# Mutating an antibody Fv against Biomphalaria profilin

The target was profilin from Biomphalaria: MSWAAYVTNLEGGKGRCKYAGIWGKQGGVWAESPDKSQFPISAEDVAVATRAVVNQDQNVMGTGLTIAKNKFTCLRMEPEILICQGKGDNKDHSLVIAVSTQAVIIGFNPDPDVKTAQVREGVEGVKDYLKSVGY

The starting antibody Fv, numbered sequentially along each chain, was: VH: QVQLVESGGGVVQPGRSLRLSCAASGFLISKSAMHWVRQAPGKGLEWVALILSGGGRKYYSDSVKGRFTISRDNSKNTLYLQLKSLRPDDTAVYYCVGINPRISIPAFSHWGQGTLVTVSS VL: DIQMTQSPSSLSASIGDRVTITCRASRHIHNVLNWYQHKPGRAPKLLIYEASKLQAGVPSRFSGSGSGTDFTFTISSLQPEDFATYYCQQGIWSGSAFGGGTKVDIK

Predicted starting complex, target first:
Amino acid sequence: MSWAAYVTNLEGGKGRCKYAGIWGKQGGVWAESPDKSQFPISAEDVAVATRAVVNQDQNVMGTGLTIAKNKFTCLRMEPEILICQGKGDNKDHSLVIAVSTQAVIIGFNPDPDVKTAQVREGVEGVKDYLKSVGY
Amino acid sequence: QVQLVESGGGVVQPGRSLRLSCAASGFLISKSAMHWVRQAPGKGLEWVALILSGGGRKYYSDSVKGRFTISRDNSKNTLYLQLKSLRPDDTAVYYCVGINPRISIPAFSHWGQGTLVTVSS
Amino acid sequence: DIQMTQSPSSLSASIGDRVTITCRASRHIHNVLNWYQHKPGRAPKLLIYEASKLQAGVPSRFSGSGSGTDFTFTISSLQPEDFATYYCQQGIWSGSAFGGGTKVDIK
Repeated sequence: MSWAAYVTNLEGGKGRCKYAGIWGKQGGVWAESPDKSQFPISAEDVAVATRAVVNQDQNVMGTGLTIAKNKFTCLRMEPEILICQGKGDNKDHSLVIAVSTQAVIIGFNPDPDVKTAQVREGVEGVKDYLKSVGY
Repeated sequence: QVQLVESGGGVVQPGRSLRLSCAASGFLISKSAMHWVRQAPGKGLEWVALILSGGGRKYYSDSVKGRFTISRDNSKNTLYLQLKSLRPDDTAVYYCVGINPRISIPAFSHWGQGTLVTVSS
Repeated sequence: DIQMTQSPSSLSASIGDRVTITCRASRHIHNVLNWYQHKPGRAPKLLIYEASKLQAGVPSRFSGSGSGTDFTFTISSLQPEDFATYYCQQGIWSGSAFGGGTKVDIK
């Protein structure tokens, strides 16, 4: 399977993801960015983020999320996607989490010149495509 | 049997518009990503546009972005390509193209026979 | 914005010859590359997907290899029905690009 190609596309796309990951909805990494130094996401982090989206857990909109040892404000929750922004010193960090039929697609960019909407465009596009092919 | 049949091609003047149709049978376009690919005379194949299943997310090549619109009518099992502000270099045979939904990358497994669009003054 | 450079643009070969066609991607595309056969007046036909996987019903004399930026398509023993134009295609889910094509003519 060509899961690494999805990660490369997210790294090079409009969102210029510093970290991109595609994980199984039930656990396990399918592919992720080789450089995790700025976003050391764990399997537990992915499980927490996945459950928030799948269950539509509105509590995260008030409490935020801690992912890859960093705190995020959740800006928008939609049925299959959660849009987040870093807190405090990380306020320019963008985090987007989308859940397809079988996968969780994660995009992160710390660059102040990259908008969350650009990260979302890539992550949501991959999610929508995976759904259209049964993943 | 999967079958894709394009129609709506013809000769038009530059700056005019045309709508291509692609009637599908043997599968539901509502559950599949659909593409348009074209071939200008004496040239190679060029990808033009994509519409995804479900929410209908759309993508376009830079050569047609802002001028062409891909759409579908699921009740008629029909894909469309609206061509606006046509230029002579849009002259081509236009193919309706489907993918195999069980392959994780887009492999163009189903093709129509094409419809010719000629843009000439 | 990935460009596919396909070579040669044309070749002449005899029945029974081994034919080799190459594609180079402007960026690393892993194995996200497909090969097509196109005859005049006919719809293109998918032969190889994911760089090396043979589409159902395609004869085993067709093969593909490569990953990253450099890809090769081979016909091990050219048959009369193989005179056609061949295209590589980089297949990404938000867009696609074809190589320029290789016309295979009878010598």

All structures and binding outcomes described here were computed, not measured.

## Design 1: Light-chain S94D

Light-chain S94D ranked higher than the starting design and was carried forward. Ser94, in CDR-L3, had only grazed the target's Asn9, whereas aspartate lay against the target's Lys14 and formed a salt bridge with it. Nearby, light-chain Ile92 gained contacts with target Ala5 and Tyr6. Pairing opposite charges where the serine had done little plausibly explained the gain.

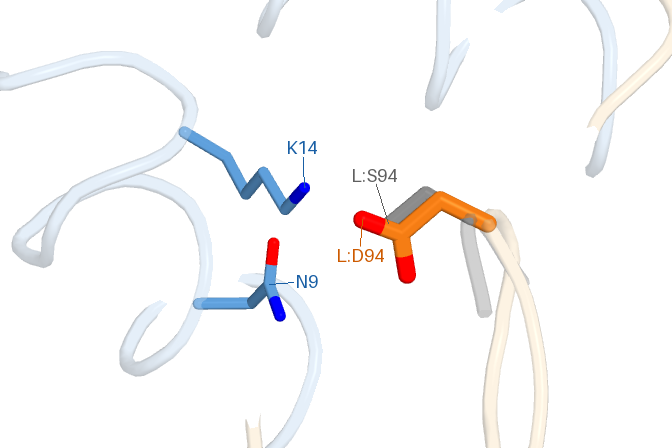
Light-chain S94D beside target Asn9 and Lys14, with the old side chain in gray, the new one in orange and target residues in blue. These views use one predicted model apiece and draw its polar contacts as dashes; the text counts only contacts that most of the models share.

## Design 2: Light-chain I92L

Light-chain I92L was computed to be favorable and joined S94D in the best design so far. Both side chains at this CDR-L3 position rested on the target's Ala5, Tyr6 and Asn9, so the contacts did not explain the improvement. Leucine branches farther from the backbone than isoleucine and may have fitted the same surface more comfortably.

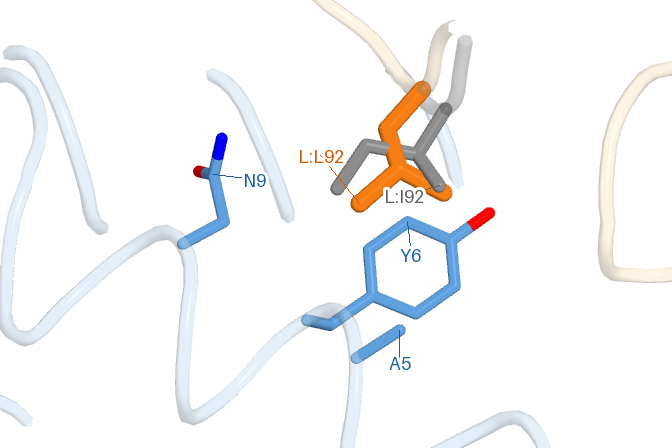
Light-chain I92L with target Ala5, Tyr6 and Asn9.

## Design 3: Heavy-chain Y59Q/P106D

Heavy-chain Y59Q/P106D was far superior by the score, and both mutations were kept. In CDR-H3, Pro106 had leaned on the target's Tyr129. Aspartate instead sat against target Tyr6 and hydrogen-bonded to both Ser2 and Tyr6, whose hydroxyls are natural partners for a carboxylate. In CDR-H2, replacing Tyr59 removed a hydrogen bond to target Glu121, and glutamine only brushed target Lys14.

Other heavy-chain contacts shifted too. Ala33 met the target's Tyr129, and Leu52 and Ser53 gained contacts with its Ser132, while Ile99 left its Tyr129 and Ser104 left its Trp3 and Tyr6. The new hydrogen bonds were an appealing explanation, but neither mutation was tried alone, so the credit belonged to the pair.

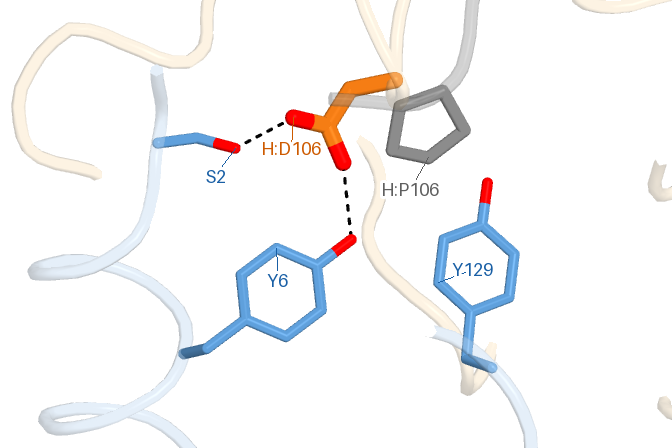
Heavy-chain P106D with target Ser2, Tyr6 and Tyr129.

## Design 4: Heavy-chain D106E

With heavy-chain D106E, the design ranked about level with the best so far, and Asp106 stayed. Glutamate preserved the hydrogen bonds to target Ser2 and Tyr6, suggesting that this site could accommodate a carboxylate on either length of side chain. Heavy-chain Ser53 lost its hydrogen bonds to target Ser132 at no evident cost.

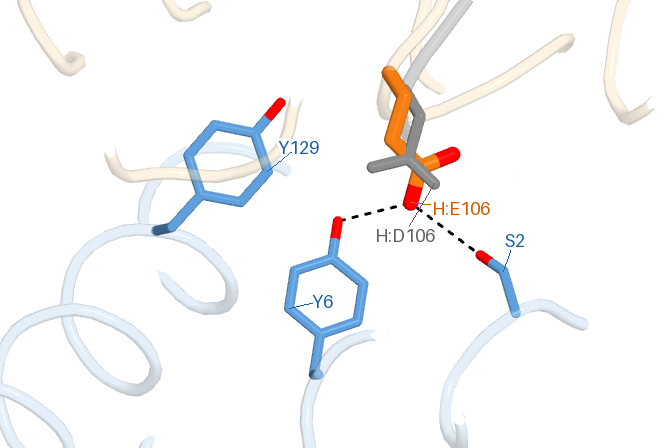
Heavy-chain D106E with target Ser2, Tyr6 and Tyr129.

## Design 5: Heavy-chain S32A/light-chain W93L

Combining heavy-chain S32A with light-chain W93L was predicted to be highly damaging, and neither was kept. Trp93, in CDR-L3, had spanned two target helices, touching Tyr6 and hydrogen-bonding to Asn9 on one while covering Gly125, Val126 and Tyr129 on the other. Leucine retained some packing but lost Gly125 and the hydrogen bond.

Position 32, in CDR-H1, scarcely reached the target as serine or alanine. The missing tryptophan was therefore the likelier cause, although this design did not isolate it.

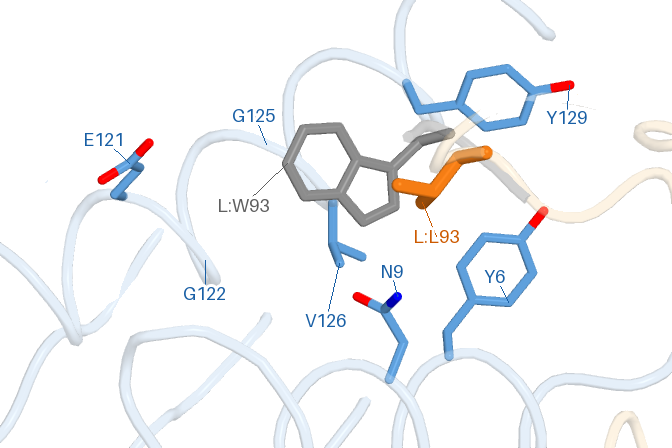
Light-chain W93L with target residues including Tyr6, Asn9, Gly125, Val126 and Tyr129.

## Design 6: Heavy-chain R57K

Heavy-chain R57K ranked lower and was dropped. Arg57, in CDR-H2, had formed salt bridges with the target's Glu121 and Asp128 while lying across Gly125. Lysine bridged to Glu124 and Asp128 and no longer covered Gly125, and some light-chain packing also disappeared. Positive charge alone seemed insufficient, perhaps because arginine's broad guanidinium group and longer reach better suited this acidic helix.

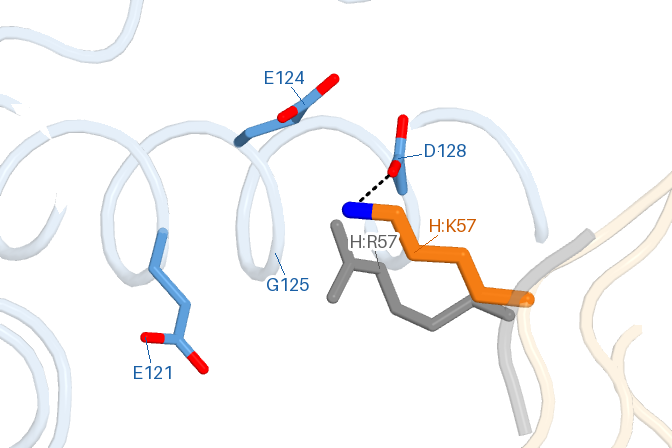
Heavy-chain R57K with target Glu121, Glu124, Gly125 and Asp128.

## Design 7: Light-chain W93H

The light-chain W93H design was expected to be a much weaker binder, so Trp93 remained. Histidine touched the same target residues but made no hydrogen bond to Asn9, and several heavy-chain contacts were lost. This single mutation showed that the tryptophan mattered in its own right. A smaller aromatic ring apparently could not supply both the indole's broad surface and its well-placed hydrogen-bond donor.

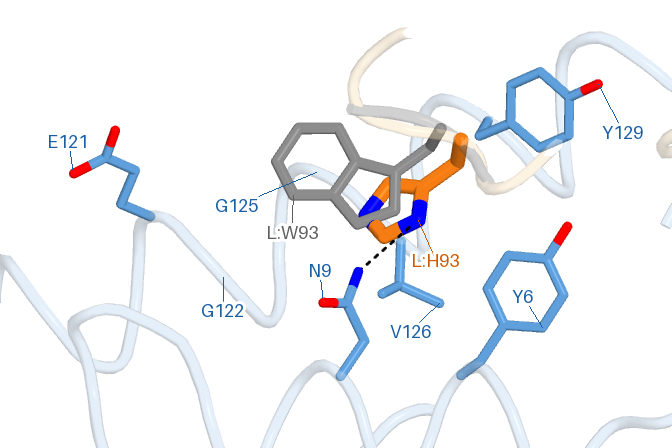
Light-chain W93H with target residues including Tyr6, Asn9, Gly125, Val126 and Tyr129.

## Design 8: Heavy-chain R57G

Heavy-chain R57G was computed to be unfavorable and was set aside. Lacking a side chain, glycine made no lasting contact with the target, and the salt bridges to its Glu121 and Asp128 vanished. As with lysine, the result suggested that arginine's particular fit along the acidic helix was useful.

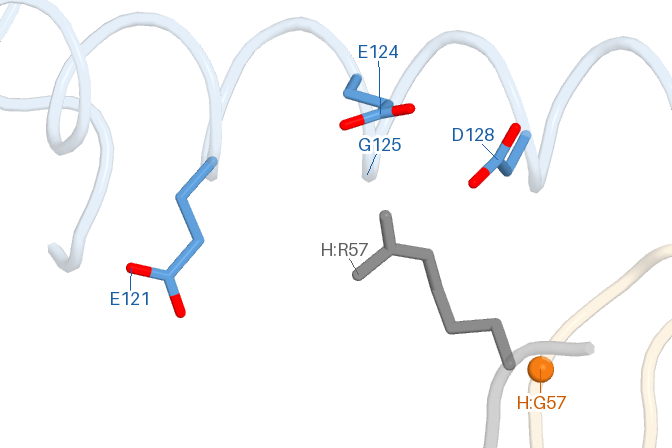
Heavy-chain R57G with target Glu121, Glu124, Gly125 and Asp128.

## Design 9: Heavy-chain R57Q/light-chain W93N

Heavy-chain R57Q together with light-chain W93N was inferior by the score and was not retained. Glutamine touched target Asp128 but, being neutral, formed no salt bridge. Asparagine lost target Gly125 while keeping contact with Tyr6, Val126 and Tyr129 and the hydrogen bond to Asn9.

The setback was smaller than in the designs with leucine or histidine at light-chain position 93. That hinted at the value of the hydrogen bond, though the effects of the two mutations could not be separated.

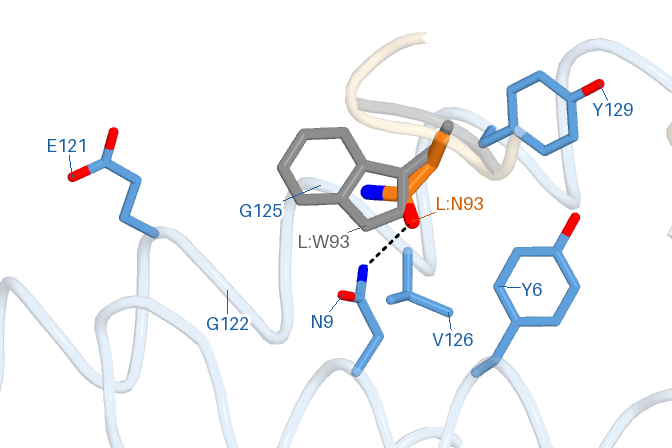
Light-chain W93N with target residues including Tyr6, Asn9, Val126 and Tyr129.

## Design 10: Heavy-chain L52Y/light-chain L92D

Heavy-chain L52Y with light-chain L92D was predicted to be tolerated but no improvement, leaving the best design so far unchanged. Tyrosine in CDR-H2 covered the same target residues as Leu52: Asp128, Tyr129 and Ser132. Light-chain Asp92 gave up target Ala5 but gained a hydrogen bond to Asn9 and a salt bridge to Lys14. That lysine also ended up near the positively charged light-chain Arg27, so gains and penalties may have cancelled.

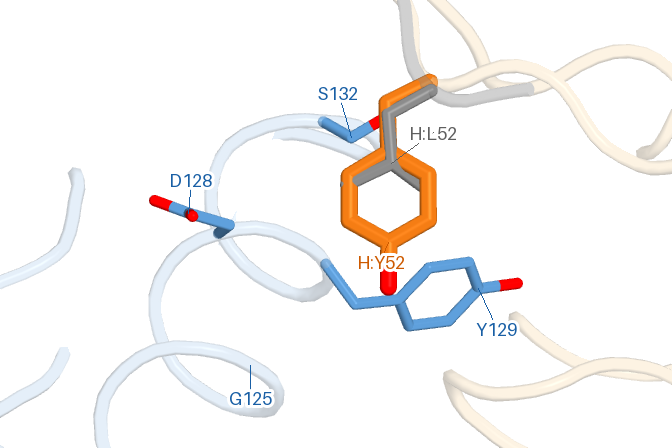
Heavy-chain L52Y with target Gly125, Asp128, Tyr129 and Ser132.

## Design 11: Light-chain W93L/D94L

Light-chain W93L/D94L ranked far lower and was discarded. In the best design so far, Trp93 and Asp94 both hydrogen-bonded to the target's Asn9, the aspartate no longer making its earlier salt bridge to target Lys14. Leucine side chains could replace neither bond. Leu93 still lay against both target helices, but Leu94 only skimmed the target's Gly125 and Tyr129. Losing the indole and these polar contacts probably drove the decline, with the share due to D94L unknown.

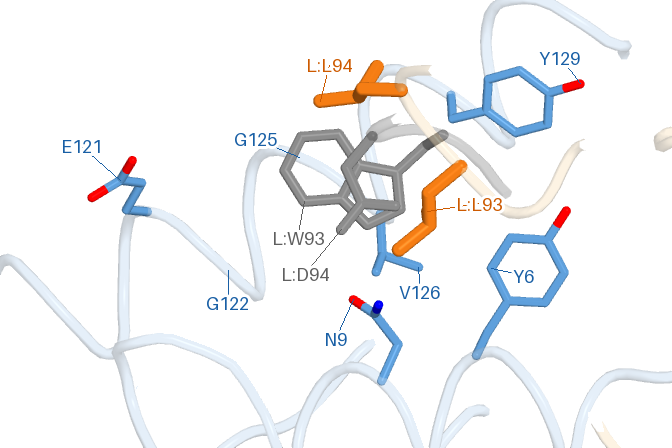
Light-chain W93L/D94L with target residues including Tyr6, Asn9, Gly125 and Tyr129.

## Design 12: Light-chain N31S

Light-chain N31S was computed to be roughly neutral and was not adopted. Asn31, in CDR-L1, had no persistent target contact in the best design so far, and serine made only a glancing one with target Ser2. Neither side chain appeared to contribute much.

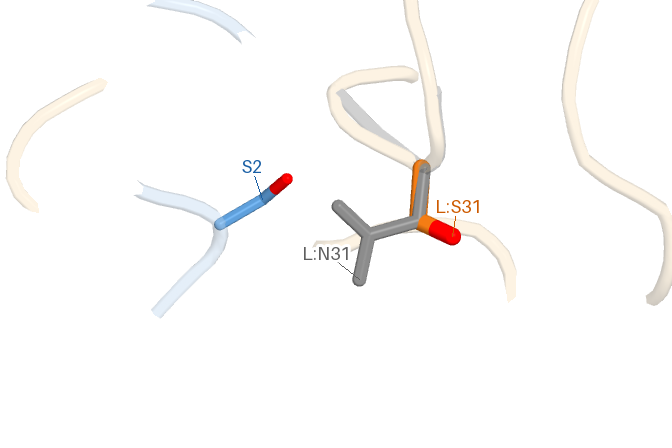
Light-chain N31S with target Ser2.

## Design 13: Heavy-chain L52Y

On its own, heavy-chain L52Y was about equal by the score, so Leu52 stayed. Tyrosine again rested on target Asp128, Tyr129 and Ser132, and light-chain Trp93 picked up a contact with target Gly122. The site seemed to have room for a ring without rewarding the extra bulk.

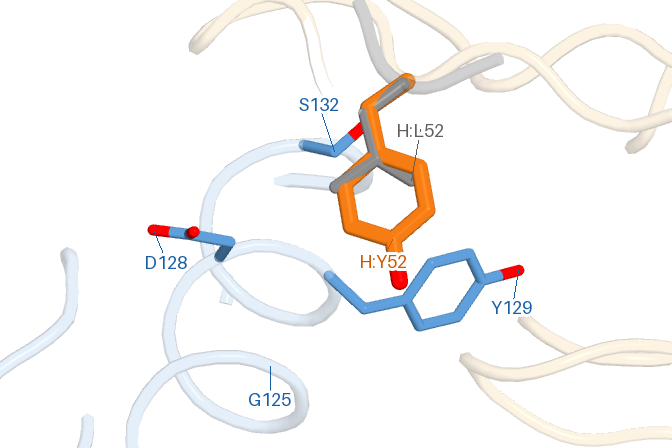
Heavy-chain L52Y with target Gly125, Asp128, Tyr129 and Ser132.

## Design 14: Light-chain H30L

Light-chain H30L was predicted to be severely damaging and was rejected. His30, in CDR-L1, had sat against the target's Ala4 and Ala5 while hydrogen-bonding to the Ala4 backbone and to Thr8. Leucine kept the packing but lost both bonds, and contacts around target Ser2 also shifted. Histidine's ring nitrogens probably provided an anchor that hydrophobic contact alone could not replace.

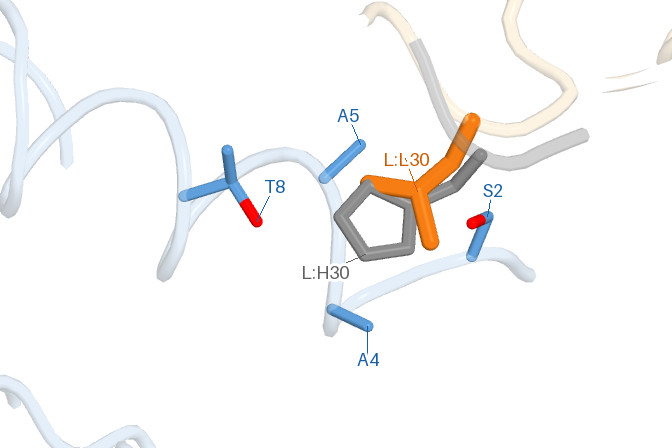
Light-chain H30L with target Ser2, Ala4, Ala5 and Thr8.

## Design 15: Heavy-chain S32T

Heavy-chain S32T left the ranking essentially unchanged and was not carried forward. Like serine, threonine at this CDR-H1 position only grazed the target's Ser132 and Val133. An added methyl group at the rim of the interface apparently made little difference.

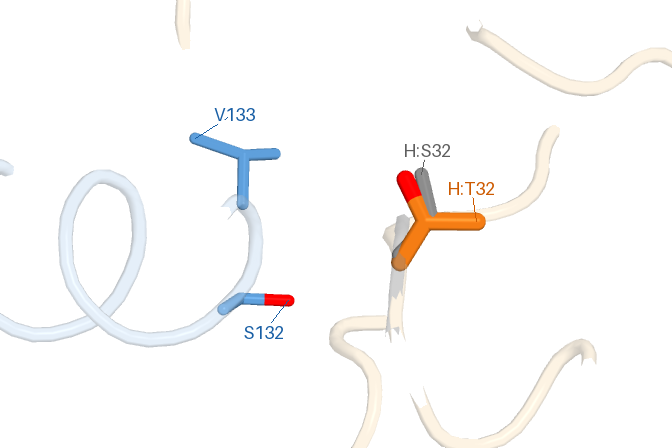
Heavy-chain S32T with target Ser132 and Val133.

## The final design and what the predictions favor

Design 3 was the best overall and ranked far higher than the start, with a confidently predicted interface. It carried light-chain I92L/S94D and heavy-chain Y59Q/P106D: VH: QVQLVESGGGVVQPGRSLRLSCAASGFLISKSAMHWVRQAPGKGLEWVALILSGGGRKQYSDSVKGRFTISRDNSKNTLYLQLKSLRPDDTAVYYCVGINPRISIDAFSHWGQGTLVTVSS VL: DIQMTQSPSSLSASIGDRVTITCRASRHIHNVLNWYQHKPGRAPKLLIYEASKLQAGVPSRFSGSGSGTDFTFTISSLQPEDFATYYCQQGLWDGSAFGGGTKVDIK

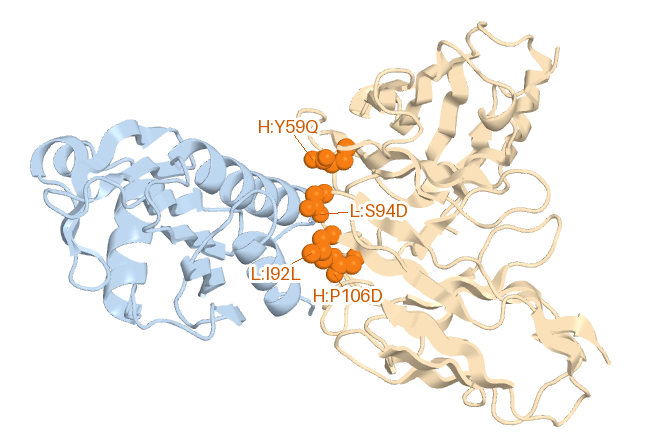
The final complex, with the target in pale blue, the binder in pale orange and side chains that differ from the start as orange spheres.

The predictions favor a binder that spans the target's N-terminal and C-terminal helices, combining packing with specific polar contacts. Three residues resisted every replacement tried. Light-chain Trp93 supplied a large ring across both helices and a hydrogen bond to target Asn9. Light-chain His30 hydrogen-bonded to target Ala4 and Thr8, and heavy-chain Arg57 paired with target Glu121 and Asp128.

Around these, the predictions favor leucine over isoleucine at light-chain position 92 and aspartate over serine at 94. They also favor heavy-chain Gln59 together with an acidic residue at 106, facing target Ser2 and Tyr6. Heavy-chain Ile105 sat against the target's hydrophobic Trp3, Tyr6, Tyr129, Val133 and Tyr135, but was never varied. Heavy-chain positions 32 and 52 and light-chain position 31 accepted the single substitutions tried, without gain.

The changes to avoid, by these predictions, are shrinking light-chain Trp93, trading the hydrogen-bonding anchors for leucine, and replacing heavy-chain Arg57, even with a residue of the same charge.